# Side-chain changes in a minibinder against DNA-deoxyinosine glycosylase

The target is DNA-deoxyinosine glycosylase from Bacillota.

Target sequence: MSDIIGGFEPVYQPNDSRLLILGSFPSVKSRKVEFYYGNKQNRFWKMLCGYFRKDIPTDTAGKISFLYEHKIALWDAVSSCEIEGSSDSKIRNYEIADIGRLIGLCPLRAILLNGTTAYRIFLEKYQNVSVPYFCMPSTSPANTRYSERVWFERLDELYKGEIKNDRL

Starting binder sequence: GMRDLMRRALAILDGKRYEDMDDDEVEDLMMDQQFFFYAYGEDADKFREYAREEYPPEAAEPLIEWLEEMLAQ

The predicted pose of the binder on its target:
């Protein structure tokens, strides 16, 4: 017997979002709180809000307003997966998110892949897209080689460099 | 069992003792490793190569053993 587990709907603004950040699939703790990067030990919100010198919003509406203000869309590379087993989850298959639709709806200037797993899954279907994409060190607490500096340098290139000429 | 093997490997990679990882953490890391394996097109040789290059042997070998047990099911 298998079950299907769905990820989150994307957060984006049509005709407005300029940066897409993709994880692989929502963690158990994120699914329990029903929003992206909900594990308190995940570095994502601290990193992103710190870059813009903002306090981390305390609720989902505030986080969404923050993303909209900075023209950032969020999604995951896996939109759903089929699992088998009651005590040890074995993945039988998964669906890659329709990133092509978001690329068509938003003037994306870059896609940041949050971790190598998200990056490799993205490459399965989207390696040839014209939007530049970059693999970033995972913000997951499991990544002992995380570097906030690498994230900040990439964001500087997007908001203060060549891409900012297109009004990020 | 397979879960204990995965707990030991993941604890080494994360720097935590494996008995300190809760079941949600283990589940997330197990799913992440499976997505990673499938992203290599289910190529066990490429997964072994990746694991041995990216991780210390004490973490890599349990991950490879876990993969082999998963494939045998």
């Amino acid at each position: 017997m298998s079950d299907i587990i769905g990820g989150f709907e994307p957060v984006y603004q049509p005709n407005d979002s300029r940066l897409l950040i993709l994880g692989s699939f929502p963690s158990v703790k994120s699914r329990k709180v029903e929003f992206y990067y909900g594990n308190k030990q995940n570095r994502f919100w601290k990193m992103l809000c710190g870059y813009f010198r903002k306090d981390i919003p305390t609720d989902t509406a505030g986080k969404i307003s923050f993303l909209y203000e900075h023209k950032i869309a969020l999604w995951d590379a896996v939109s759903s997966c089929e699992i088998e087993g009651s005590s040890d989850s074995k993945i039988r298959n998964y669906e890659i998110a329709d990133i092509g639709r978001l690329i068509g709806l938003c003037p994306l200037r870059a896609i940041l892949l949050n971790g190598t797993t998200a990056y490799r899954i993205f490459l399965e279907k989207y390696q040839n897209v014209s939007v530049p994409y970059f693999c970033m060190p995972s913000t997951s607490p499991a990544n002992t080689r995380y570097s906030e500096r690498v994230w900040f340098e990439r964001l500087d290139e997007l908001y203060k460099g060549e891409i900012k000429n297109d009004r990020l | 069992g397979m879960r204990d093997l995965m707990r030991r490997a993941l604890a080494i990679l994360d720097g935590k003792r494996y008995e300190d990882m809760d079941d949600d953490e283990v589940e997330d890391l197990m799913m992440d490793q499976q997505f990673f394996f499938y992203a290599y097109g289910e190529d066990a040789d490429k997964f072994r190569e990746y694991a041995r290059e990216e991780y210390p042997p004490e973490a890599a070998e349990p991950l490879i053993e876990w993969l082999e047990e998963m494939l045998a099911q």

All structures and binding effects described here are computed rather than measured.

## 1. A39N + Q73Y

Binder A39, in helix 2, rests against target R120 and I121, while the terminal Q73 grazes target K90. A39N + Q73Y is a large predicted loss for binding, so the starting design remains the current lead. No reliable binding arrangement emerges; asparagine may be too bulky for alanine's place.

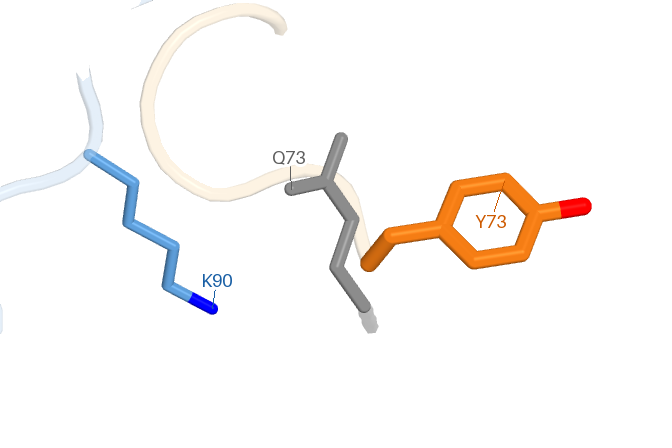
Q73Y overlaid on the lead's pose, with the old side chain gray, the new one orange and target K90 blue. Here and below, any dashes link polar atoms that lie close in one sampled model; some don't hold up in repeat predictions, and the text doesn't count them.

## 2. F35L + F36M

In helix 2, F35 nestles among target F25, V78, C81, I91, Y94 and I121, and F36 lies against target T116, T117 and R120. This mutant is predicted to bind far more weakly than the current lead. Its placement is uncertain. Leucine may underfill the hydrophobic pocket, though neither change is tested alone.

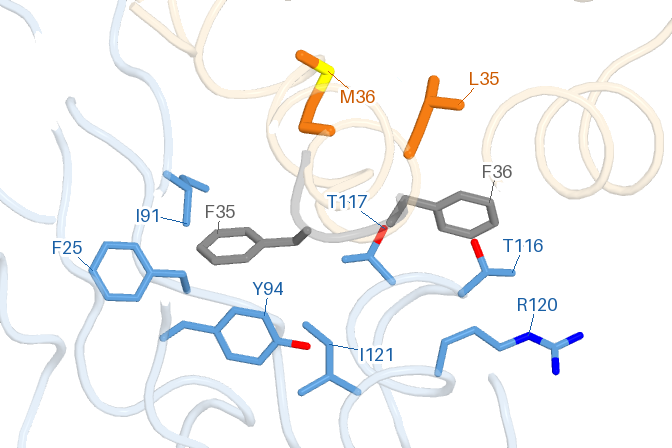
F35L + F36M overlaid near target F25, I91, Y94, T117 and R120.

## 3. D14R + F36M

D14, in helix 1, skims target P141, A142 and T144; F36 meets target T116, T117 and R120. The mutant is modelled as a much weaker binder than the current lead. It has no dependable pose, and the old contacts do not reveal which change is responsible.

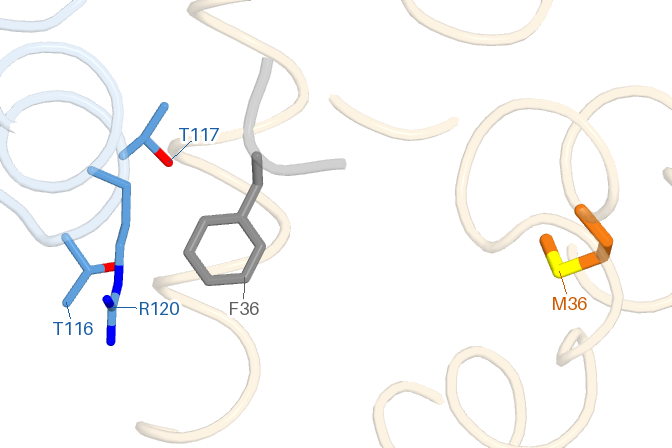
F36M overlaid beside target T116, T117 and R120.

## 4. D32S + F36H

D32, in helix 2, hydrogen-bonds to target T117, which binder F36 also touches. In this mutant, the predicted interaction is greatly weakened. New contacts cannot be assigned, but altering both residues may loosen the hold on that target helix.

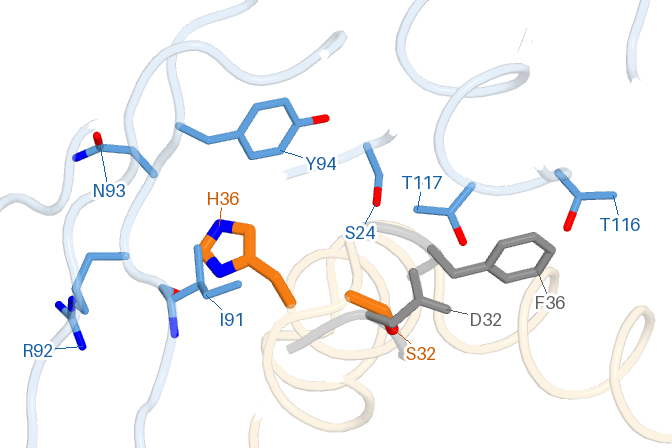
D32S + F36H overlaid, with target S24, I91, Y94, T116 and T117.

## 5. Q34S + Q73W

From helix 2, Q34 hydrogen-bonds to the target backbone at S89 and I91; Q73 brushes target K90. Versus the current lead, the mutant is expected to bind far worse. Its geometry is unresolved, though serine is plausibly too short to preserve those bonds.

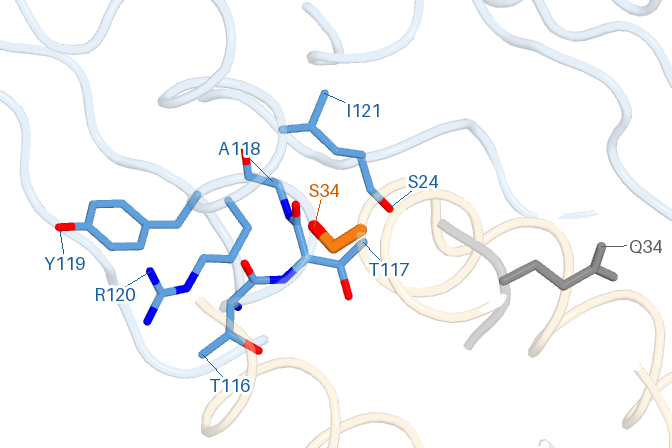
Q34S overlaid, with target S24, T116, T117, R120 and I121.

## 6. D14N + E54D

D14 lightly contacts target P141, A142 and T144, and E54, in helix 3, just reaches target R145. All told, the mutant is predicted to bind much more weakly. No convincing complex results, and such marginal contacts do not explain the loss.

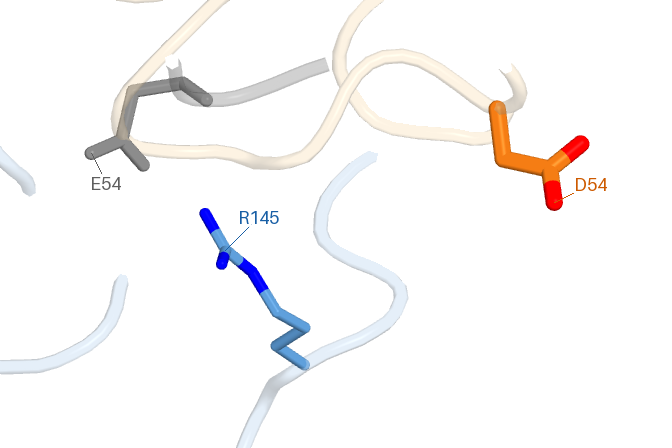
E54D overlaid beside target R145.

## 7. D24Y + E54D

D24, early in helix 2, touches target V28 and forms a salt bridge with target K32; E54 grazes target R145. The pair is a large computed loss for binding. No trustworthy pose is found. Removing the charge at 24 may contribute, although E54D also appears in the preceding loss.

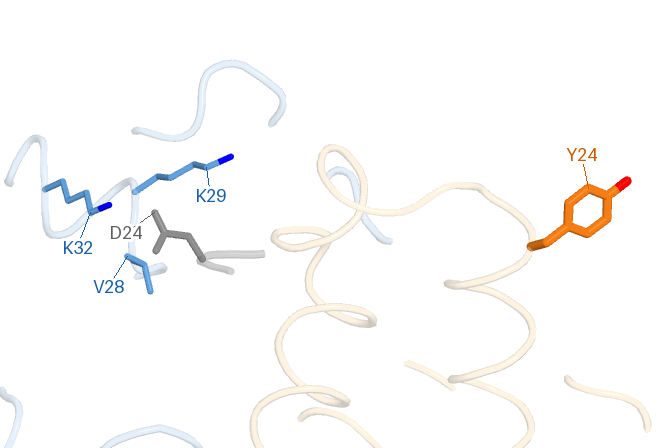
D24Y overlaid near target V28, K29 and K32.

## 8. K16G + A39I

Binder loop residue K16 skims target Q41, while A39 sits against target R120 and I121. This mutant is expected to bind far more weakly than the current lead. Its contacts are uncertain; isoleucine may crowd the target helix, and glycine may slacken the binder loop.

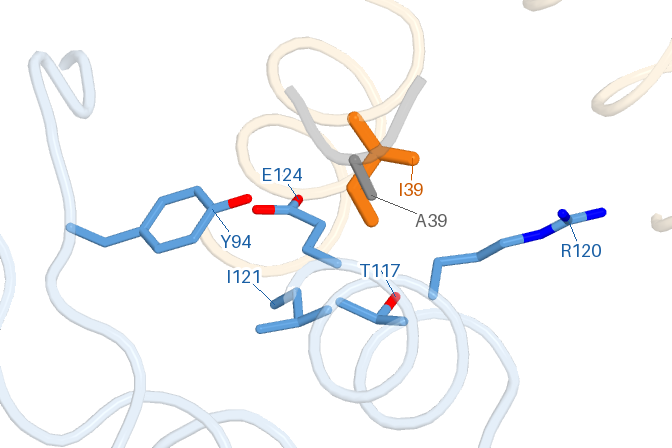
A39I with target Y94, T117, R120, I121 and E124.

## 9. D32T + Q34V

D32 hydrogen-bonds to target T117, and Q34 to the backbone of target S89 and I91. The mutant is a much weaker predicted binder than the current lead and cannot be placed reliably. Valine's side chain cannot hydrogen-bond, and both β-branched replacements may destabilize helix 2.

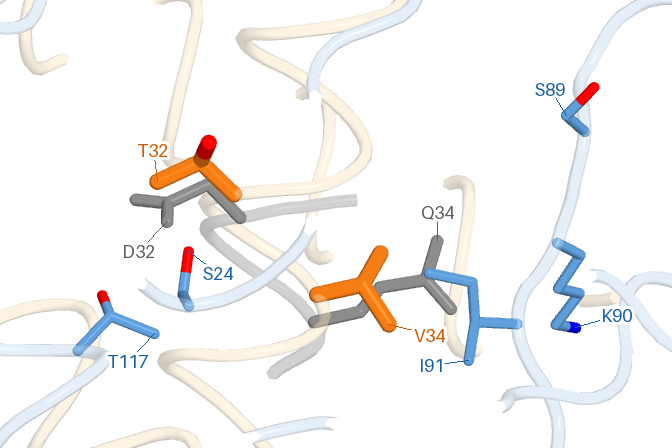
D32T + Q34V with target S89, K90, I91 and T117.

## 10. F35V + M70L

F35 occupies the pocket around target F25 and Y94; M70, in helix 4, leans on target K90. In this mutant, the modelled interaction is sharply weakened. No clear pose emerges, perhaps because valine leaves much of the pocket empty.

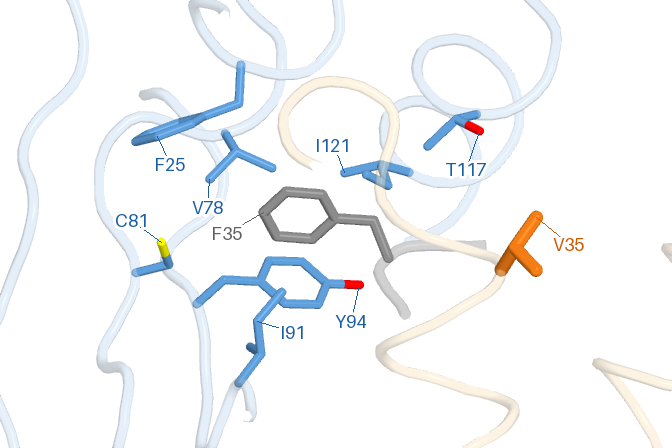
F35V overlaid among target F25, V78, C81, I91, Y94 and I121.

## 11. F35W + E54W

F35 fills that same pocket, whereas E54 scarcely meets target R145. Versus the current lead, the mutant is predicted to bind worse, though less severely than the earlier ones. Its placement is doubtful. Tryptophan keeps an aromatic surface at 35 but may be too large.

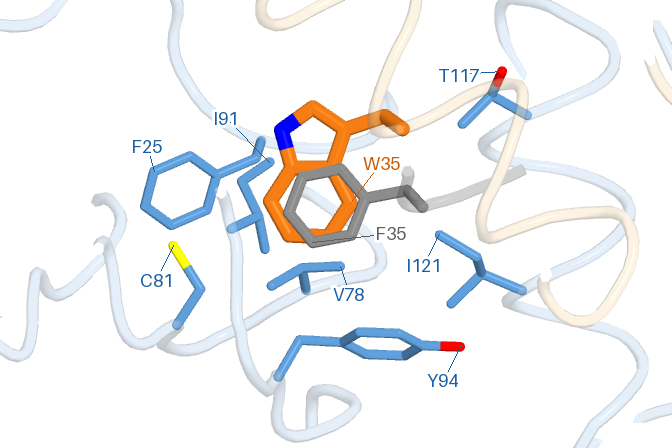
F35W with target F25, V78, C81, I91, Y94 and I121.

## 12. E25D + D28W

In helix 2, E25 brushes target K29 and Q41, while D28 lies against target S27 and V28, hydrogen-bonding to the latter's backbone. All told, the mutant is computed to bind far more weakly, and the starting design still leads. New contacts are unresolved, but tryptophan probably suits this close polar site poorly.

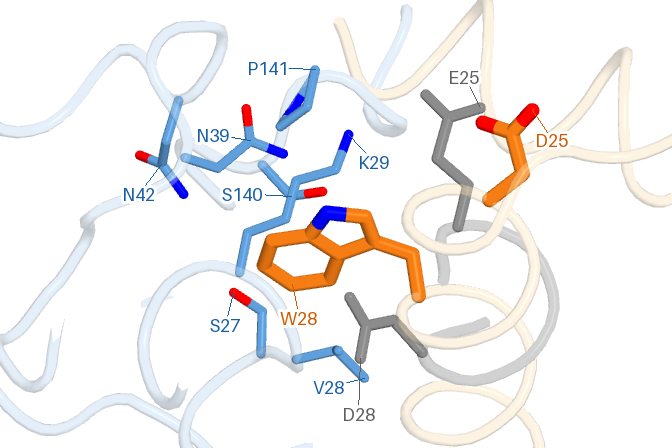
E25D + D28W overlaid near target S27, V28, K29 and N39.

## 13. F36S + Y38M

F36 covers target T116, T117 and R120. Y38, also in helix 2, contacts target I91 and Y94 and hydrogen-bonds to the I91 backbone. F36S + Y38M is a large predicted gain for binding and becomes the current lead.

S36 only grazes target T117. M38 gives up the hydrogen bond but touches target N93 as well as I91 and Y94. Elsewhere, binder L13 meets target A142, and binder E53 gains a backbone hydrogen bond with target R145. Flexible methionine may fit the target strand better, or the smaller serine may let the binder settle differently; their contributions are not separated.

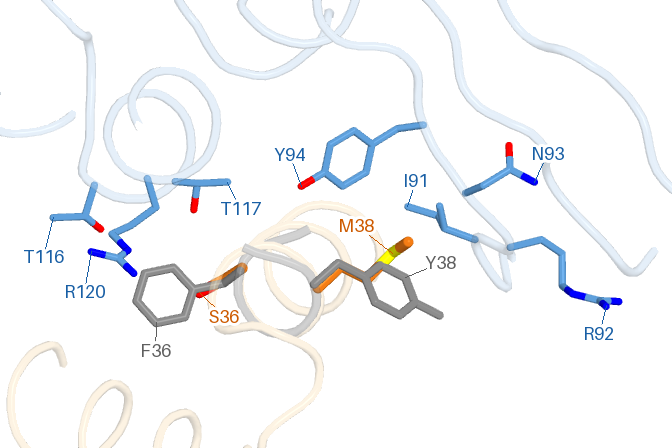
F36S + Y38M with target I91, N93, Y94, T116, T117 and R120.

## 14. D22E + M38F

Binder loop residue D22 forms a salt bridge with target K29, and M38 lies along target I91, N93 and Y94. This mutant is predicted to bind far more weakly than the current lead.

E22 keeps the bridge, but F38 contacts only target I91 and Y94. Binder M70 gains contact with target K90, while E53 loses its bond to target R145. A rigid ring at 38 may seat less well than methionine, although the longer E22 could also matter.

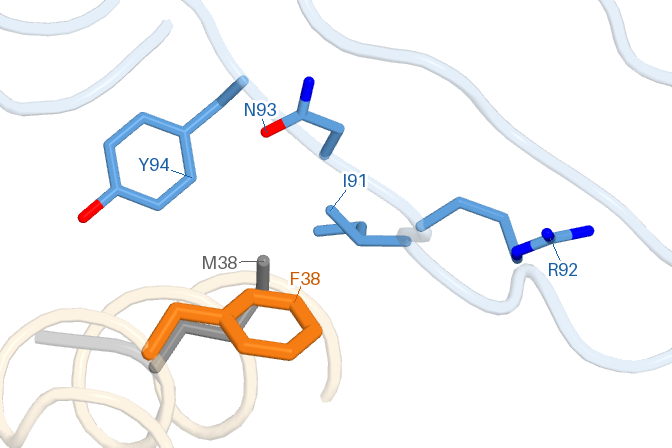
M38F beside target I91, R92, N93 and Y94.

## 15. K16G + Y55F

Both binder positions lie in loops, K16 skimming target Q41 and Y55 brushing target A142 and R145. The mutant is modelled as a much weaker binder than the current lead.

G16 makes no lasting contact, and F55 just reaches target R145. Binder R17 hydrogen-bonds to the target P141 backbone, and binder A39 and M70 pick up target I121 and K90, respectively, but binder L13 leaves target A142. These contacts do not explain the loss; greater loop flexibility might.

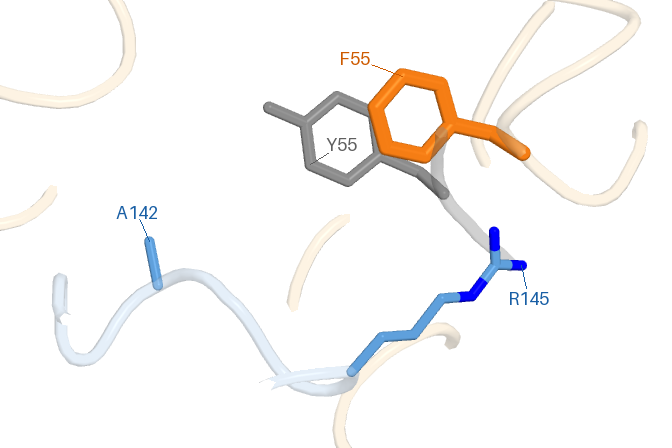
Y55F beside target A142 and R145.

## 16. E25D + S36M

In the current lead, E25 forms a salt bridge with target K29, and S36 hardly reaches target T117. In this mutant, the predicted interaction is strengthened, and both changes are carried forward.

D25 retains the bridge and adds a hydrogen bond to target N39. M36 extends across target T116, T117 and R120, while binder L13 loses contact with target A142. Either the added bond or the restored packing could account for the gain. Both changes appear earlier in losing mutants, suggesting that their partners or the surrounding sequence matter there.

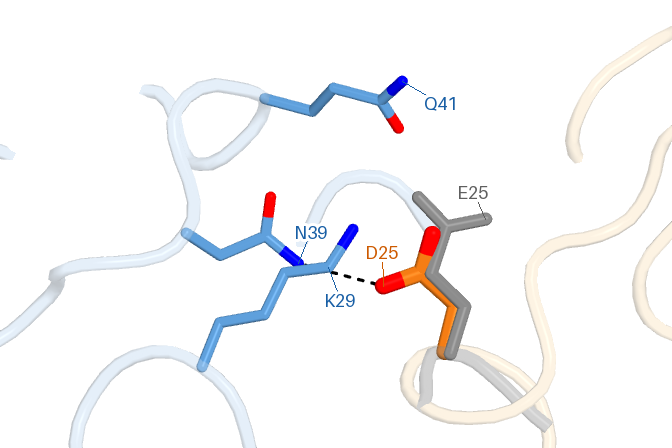
E25D with target K29, N39 and Q41.

## 17. M30F + M31L

In helix 2, M30 lightly touches target D88 and S89, and M31 rests on target F25 and I91. Versus the current lead, the mutant is expected to bind far worse.

F30 presses against target D88, L31 exchanges target F25 for I83 while keeping I91, and binder M38 loses target N93. Branched leucine may lack the reach for F25, or the new ring may displace the helix.

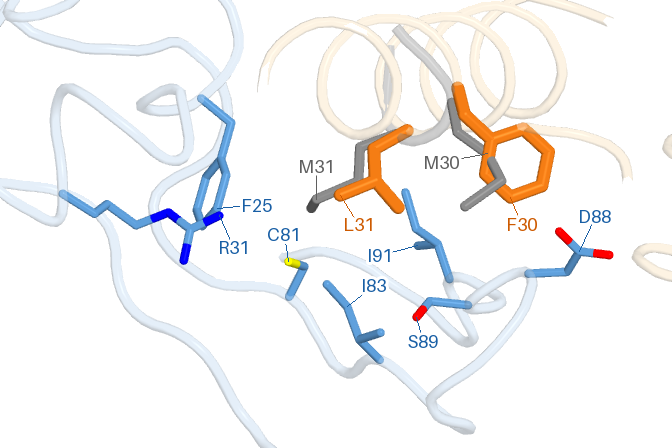
M30F + M31L with target F25, I83, D88, S89 and I91.

## What the predictions favor

The best design overall is mutant 16, which differs from the start by E25D + F36M + Y38M and is predicted to bind far better, with a confidently modelled interface.

Final binder sequence: GMRDLMRRALAILDGKRYEDMDDDDVEDLMMDQQFMFMAYGEDADKFREYAREEYPPEAAEPLIEWLEEMLAQ

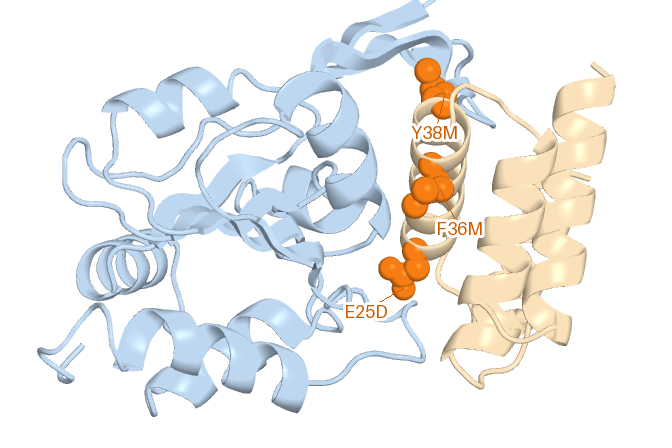
The final complex, with the target pale blue, the binder pale orange and side chains that differ from the start as orange spheres.

Binder helix 2 carries most of the interface. At its center, the predictions favor phenylalanine at 35 in the hydrophobic pocket, flanked by flexible methionines: 31 against target F25 and I91, 36 along target T116, T117 and R120, and 38 across target I91, N93 and Y94. Position 36 also accepts serine alongside M38, while 39 appears best kept small.

Around this core, the models favor polar side chains. Binder D28 and Q34 hydrogen-bond to the target backbone, and binder D32 to target T117. Acidic residues at 22, 24 and 25 complement target K29 and K32, and binder R3 pairs with target D88.

The predictions disfavor mutants that resize F35, enlarge A39, put an aromatic ring at 38, remove these polar anchors, introduce glycine at 16 or combine M30F with M31L. Because every mutant pairs two changes, each single-position preference remains an inference.